# Interface edits in a minibinder against CutA

The target was the divalent-cation tolerance protein CutA.

Target sequence: MNDFNHVLIMVTAADNEEARLIAKVLLEQKKAACVSIMDGMNSSYWWKGGIENATESLLMVKTQAGLLGVVVETVREIHSYDNPEIIALPVIGGSEAYFEWLDESLEAKADEPAAP

Starting binder: SEEEEIFEEMERRVMLMILELDSERATEVARILKRARRAGVEAGIRVLEEAIEEAEDPEILEILEFALEAYRRYRRTGFVSKRMRQQQRQ

Modelled complex:
């Protein structure tokens, strides 16, 4: 058990449409409280002995630490890449009201919680 | 190139069709497409053909048939899209 209650999970998607799919699935299945998508990210990486470049999208997934495993599993199931970049960072603190909203939104059903 | 633009548009359209589904069916289709991609173009065509034979949902069937057309075009042209390429993230 980690000593933090929330995580920020960074996921790289091939493009905006894939990022939107991942966000949709995580939100609708109550695996994430909030997903922010940033398009136009230039990625440079090693591939077959050379450096490759791609324009990709970044997802910033905010959720409870206890949901990290299911988020990783869900993303791996639907992501078009064979080995997608999924990296979690602990949230060491922040706005108490925001964290309360985050937790409530993951427990809500019939009514959508208000955005923070 | 013109071929690259055609394949990008076909892949984008598949994703947009998936986005119109509920998350359960979207996940199911995404799993099938990932299995086809991991198999490569030739084996991926067979994965899609089998999934189409077993599909009972008309919206899933429509998406899978469109994806199959894209794969058959990949085979004819030899082009491989970003999603088709194996990427290892460091």
């Amino acid at each position: 058990m980690n000593d933090f209650n929330h995580v920020l999970i960074m996921v790289t998607a091939a493009d905006n449409e894939e990022a939107r799919l991942i966000a949709k699935v995580l939100l609708e299945q109550k695996k994430a409280a909030c997903v922010s998508i940033m398009d136009g990210m230039n990625s440079s990486y090693w591939w077959k002995g050379g450096i490759e470049n791609a324009t990709e999208s970044l997802l910033m997934v905010k959720t409870q630490a206890g949901l990290l495993g299911v988020v990783v599993e869900t993303v791996r199931e639907i992501h078009s890449y064979d080995n997608p970049e999924i990296i979690a960072l602990p949230v060491i603190g922040g706005s108490e009201a925001y964290f309360e909203w985050l937790d409530e939104s993951l427990e809500a059903k019939a009514d959508e919680p208000a955005a923070p | 190139s013109e071929e690259e633009e055609i394949f990008e548009e076909m892949e984008r359209r598949v994703m947009l069709m998936i986005l119109e589904l509920d998350s359960e069916r979207a996940t199911e289709v995404a799993r099938i497409l990932k299995r086809a991609r991991r198999a490569g173009v030739e084996a991926g065509i067979r994965v899609l053909e089998e999934a189409i034979e077993e599909a009972e949902d008309p919206e899933i069937l429509e998406i899978l048939e469109f994806a199959l057309e894209a794969y058959r075009r990949y085979r004819r042209t030899g082009f491989v899209s970003k999603r088709m390429r194996q990427q290892q993230r460091q």

All structures and binding outcomes here were computed, and none was measured.

## The tail and the loop after helix 1

When L21Y, R83F and R89V were modeled together, the complex was greatly destabilized. In the starting binder, loop residue L21 hydrogen-bonded through its backbone to target K24, while R83 in helix 5 and R89 in the tail formed salt bridges with target D15 and E56, respectively. Removing both charges plausibly hurt, but the mutant could not be placed reliably on CutA.

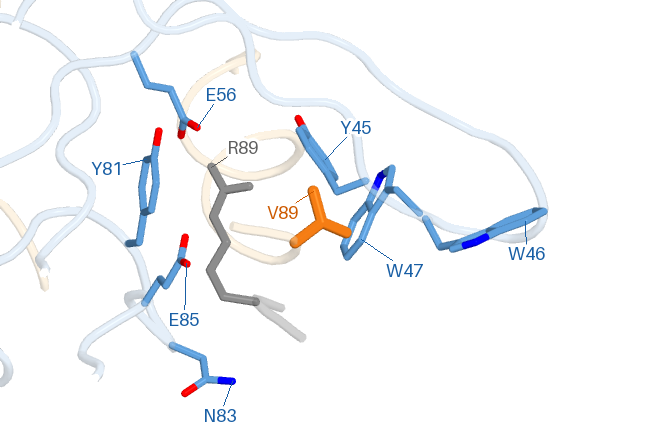
R89V overlaid on the parent complex near target Y45, E56 and Y81, with the old side chain gray, the new one orange and target residues blue. Here and below, any dashes link polar atoms that lie close in one sampled model; the text follows the consensus of the predictions, so the two can differ.

R12K, A30H and R89W: a far worse predicted binder. The parent's R12 in helix 1 paired with target E17, A30 in helix 2 sat against target I78, and R89 lay against target Y45 and Y81. The new rings may have been hard to accommodate, though no trustworthy complex emerged to check that.

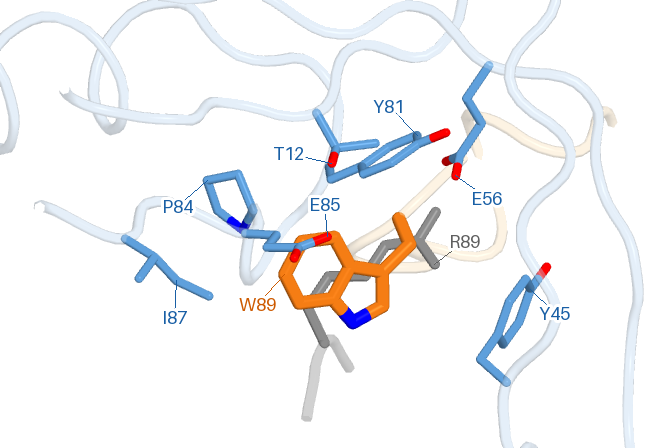
R89W overlaid on the parent complex near target Y45, E56 and Y81.

The D22L, K34R and R89S mutant was predicted to bind far more weakly than the parent. Binder loop residue D22 had only grazed CutA, whereas K34 in helix 2 had hydrogen-bonded to the backbone of target R76, H79 and Y81. The binding geometry was again uncertain. Losing binder R89 was a shared suspect so far, but it had never been changed alone.

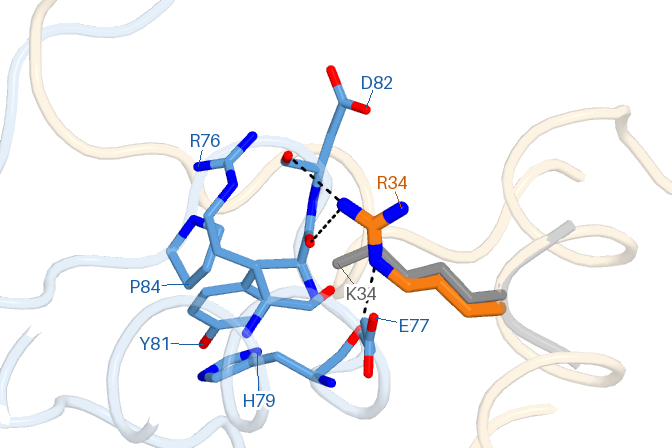
K34R beside target R76, H79 and Y81.

When L21I was modeled alone, the complex was essentially unaffected, so the starting design remained the parent. Isoleucine kept the backbone hydrogen bond to target K24, along with leucine's size and hydrophobicity.

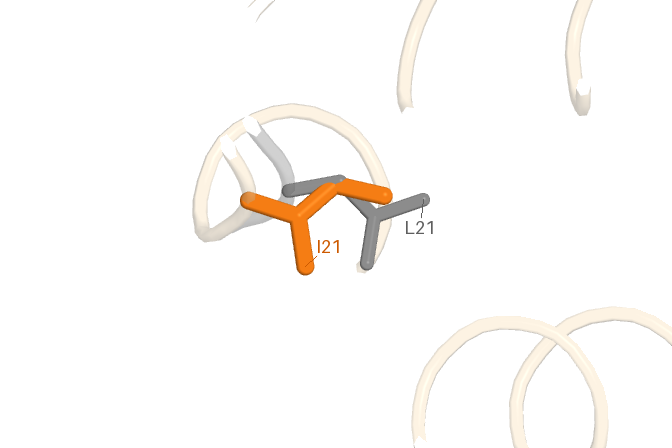
L21I, with no target residue close enough to draw.

R12L, L21D and R89N: a much worse binder in the prediction. Binder L12 still touched target E17 but could not form a salt bridge, and D21 kept the backbone bond to target K24. N89 rested on target W47, giving up arginine's contacts with target Y45, Y81 and E56. Either the lost ion pairs or the new loop charge could have been responsible.

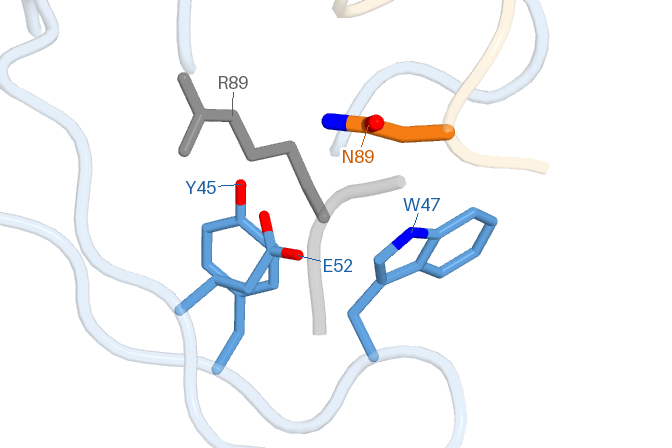
R89N near target Y45, W47 and E52, with the parent superimposed on the mutant complex.

## Helices 2 and 5

The R31K, F66M and Q87A mutant was a stronger predicted binder and became the parent. In helix 2, K31 still leaned on target E77 but lost the salt bridge, and position 66 in helix 4 made no lasting target contact either way. In helix 5, A87 turned a glancing contact into a main-chain hydrogen bond with the backbone of target D82. The smaller residue may have allowed a closer approach, though its contribution was not isolated.

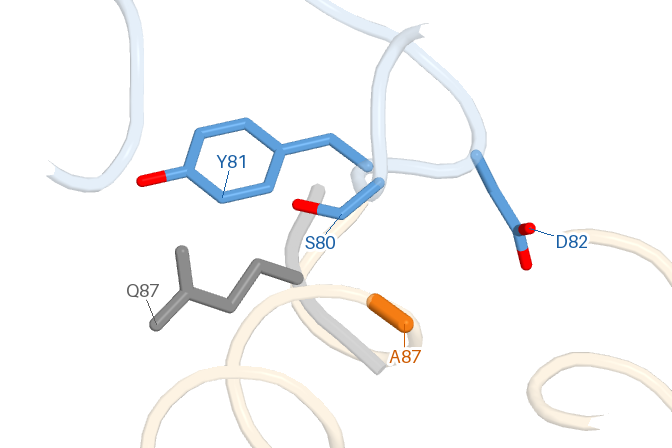
Q87A near target S80, Y81 and D82, with the parent superimposed on the mutant complex.

When Q86R was modeled, the complex was stabilized, and the edit was carried forward. This helix 5 glutamine had rested only on target Y81. Arginine lay against target Y45, W47 and Y81, hydrogen-bonded to Y45 and formed a salt bridge with target E56. The backbone bond to target D82 also moved from binder A87 to R86, and binder R85 paired with target E52. A long side chain with a flat, cationic tip probably suited this mix of aromatic rings and a carboxylate.

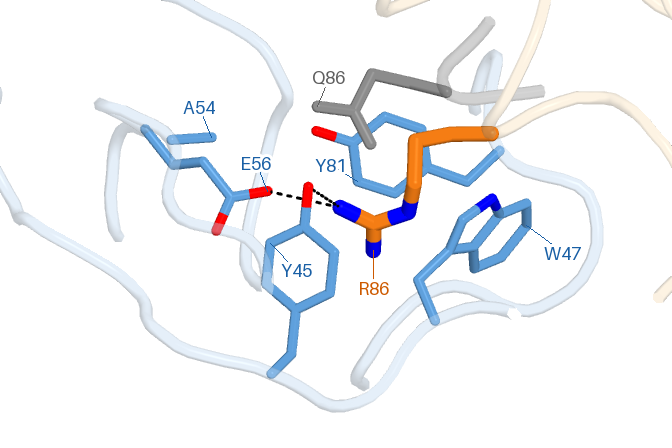
Q86R among target Y45, W47, E56 and Y81.

R83Y: a worse predicted binder. Tyrosine touched target A14 and hydrogen-bonded to target D15, but gave up arginine's salt bridge to D15 and its contacts with target S80. Nearby binder R85 and R86 lost contacts too, suggesting that a neutral hydrogen bond held helix 5 less well than the ion pair.

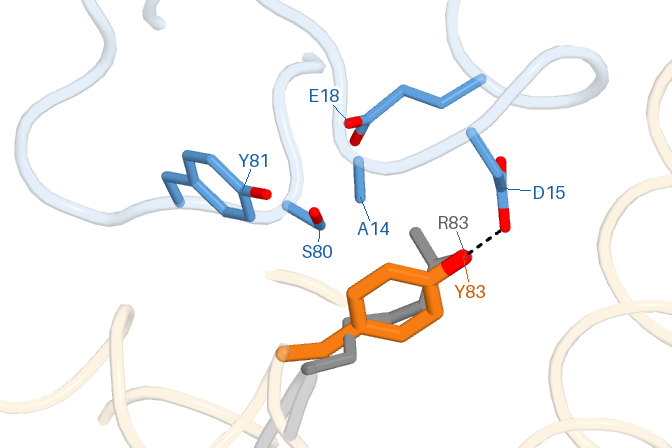
R83Y beside target A14, D15 and S80.

The K34R, R86E and A87G mutant was computed to bind more weakly than the parent. Binder R34 kept lysine's hydrogen bonds and added one to the backbone of target D82, but brought its charge close to target R76. E86 and G87 merely brushed target W47. Reversing the charge that had paired with target E56 was a likely cost, although glycine could also have loosened the helix.

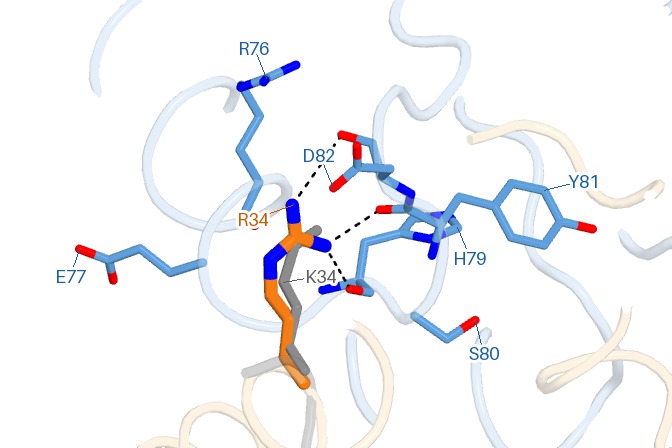
K34R near target R76, H79, Y81 and D82.

## Helix 1 and the scaffold behind the interface

When E4R, L16E and Y71Q were modeled, the complex was stabilized, and this mutant became the parent. Binder positions 4 and 71, in helices 1 and 4, had no persistent target contact. In helix 1, L16 had rested on target E17, whereas E16 formed a salt bridge with target R20. That pairing may have outweighed both repulsion from target E17 and the loss of binder R12's salt bridge, but the other edits could have helped indirectly.

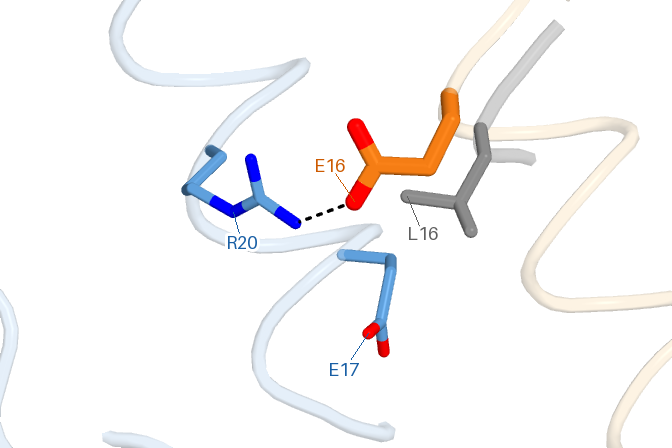
L16E beside target E17 and R20.

E54R, I63T and F79Y: no real change in predicted binding, so the parent stayed. These binder positions, in helix 3, helix 4 and a loop, did not consistently reach CutA before or after editing, which probably explained the tolerance.

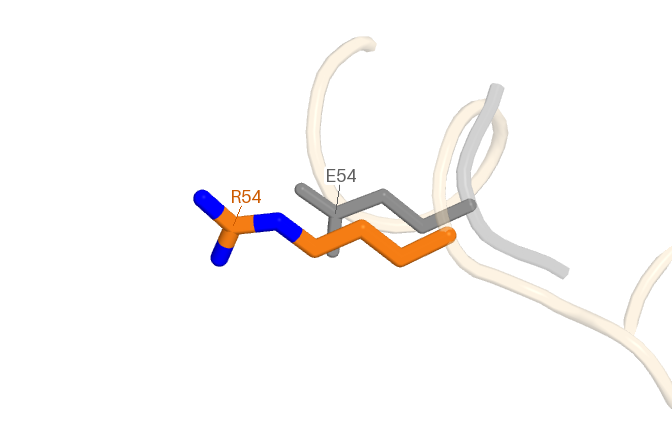
E54R, with no target residue near enough to show.

## Helix 5, the tail and the turn into helix 2

The R85N mutant was a weaker predicted binder than the parent. The short, neutral asparagine lost the salt bridge to target E52 and only skimmed target W47. Binder K82, R83 and R86 also shed contacts, so R85 may have helped seat the whole of helix 5.

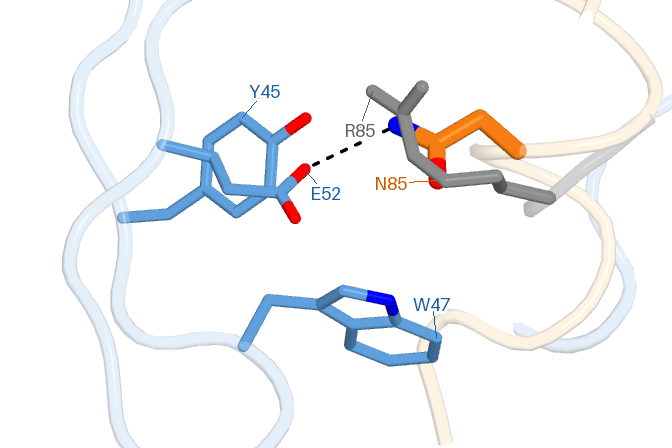
R85N near target Y45, W47 and E52.

When S23T was modeled at the start of helix 2, the complex was destabilized. Threonine still nestled against target V25, E28 and Q29 and hydrogen-bonded to E28, but serine's backbone bond to E28 and its bond to Q29 were gone. Binder E16 also lost its pairing with target R20. The extra methyl group may have nudged this turn out of position.

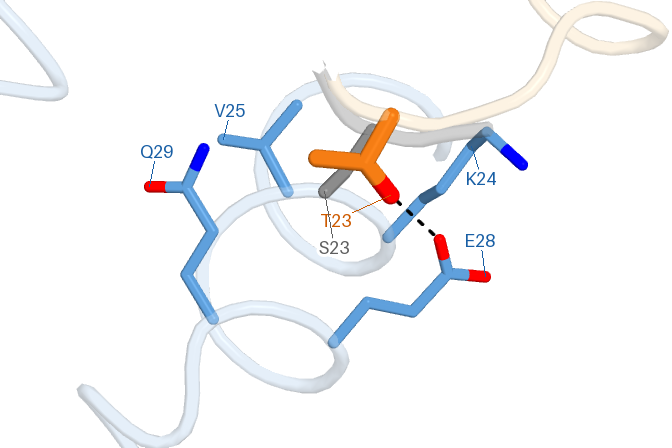
S23T against target V25, E28 and Q29.

L21A, K82R and R86Y: a far worse predicted binder. A21 preserved the backbone bond to target K24, but neither new helix 5 residue held on to CutA. That removed K82's hydrogen bonds to the backbone of target A14 and T55, plus the whole R86 network. Those losses looked costly, though the smaller loop residue may also have mattered.

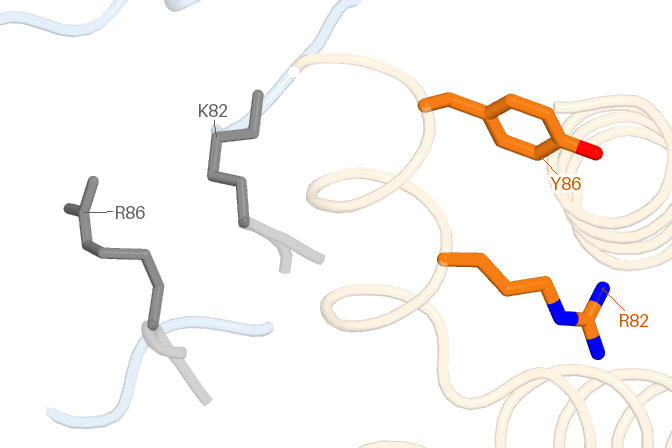
R86Y and K82R, with the parent superimposed on the mutant complex and no target residue close enough to draw.

The R12S, E24Y and A87H mutant was expected to bind more weakly than the parent. S12 swapped packing against target E17 for a hydrogen bond, and two previously marginal positions engaged: Y24 with target Q29, and H87 with target D82. However, binder R86 lost its contact with target W47 and its backbone bond to D82, so histidine may have gained at its neighbor's expense.

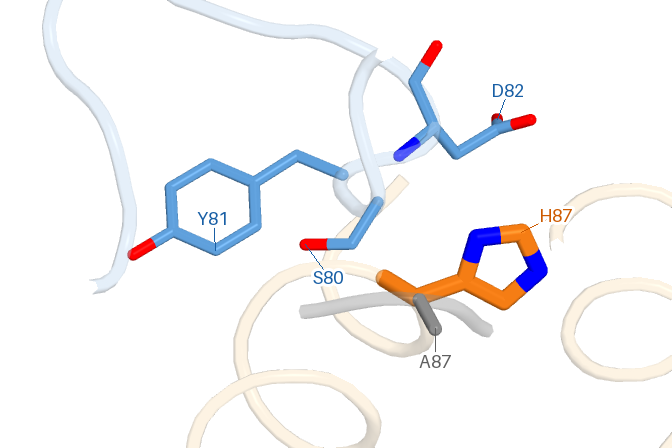
A87H beside target S80, Y81 and D82.

When L21E was modeled alone, the complex was severely destabilized. The backbone bond to target K24 survived, so the local contacts did not explain it, although binder R83, R85 and R86 all lost interactions. Since isoleucine was tolerated while mutants carrying tyrosine, aspartate or alanine fared badly, a leucine-sized aliphatic side chain may have supported the binder's own shape.

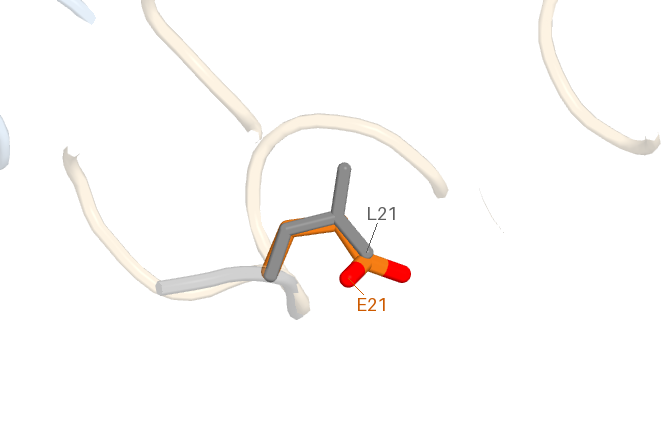
L21E, with no target residue within drawing distance.

R89I: no appreciable change in predicted binding, and the edit was not kept. Both side chains only grazed target D82. Binder R86 by then held target E56 and Y81, which probably made the tail arginine redundant.

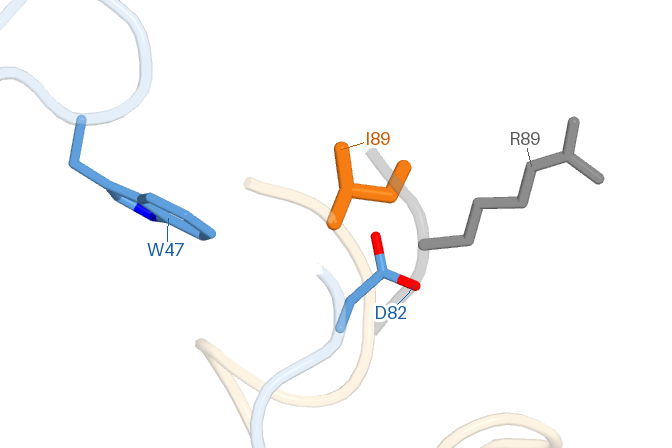
R89I near target W47 and D82.

## The whole interface

The best design carried E4R, L16E, R31K, F66M, Y71Q, Q86R and Q87A. It had a confidently modeled interface and was predicted to bind far better than the start.

Final binder: SEEREIFEEMERRVMEMILELDSERATEVAKILKRARRAGVEAGIRVLEEAIEEAEDPEILEILEMALEAQRRYRRTGFVSKRMRRAQRQ

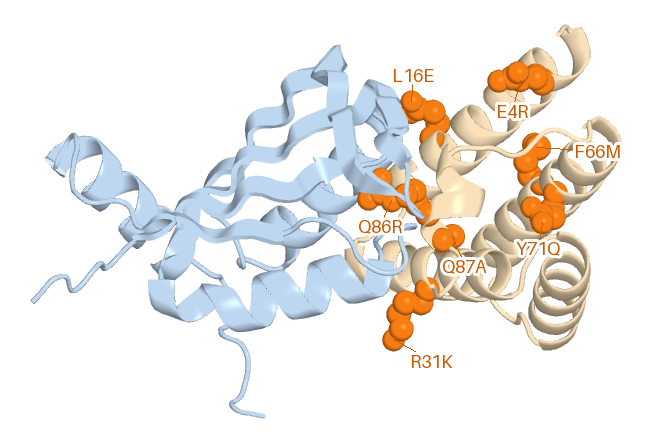
The final complex, with CutA pale blue, the binder pale orange and side chains that differ from the start as orange spheres.

The predictions most clearly favored arginines along binder helix 5: R83 facing target D15, R85 facing target E52, and R86 against target W47, Y81 and E56. Lysines at binder positions 34 and 82 bonded to the target backbone, though their replacements were only tested alongside other edits. Elsewhere, the models preferred a small serine at binder position 23 and leucine or isoleucine at 21, with more tentative support for glutamate at 16 opposite target R20 and alanine at 87.

They argued against removing the helix 5 charges, putting an acid at binder position 21, adding a branch at 23, or gaining peripheral contacts at the cost of those made by R86.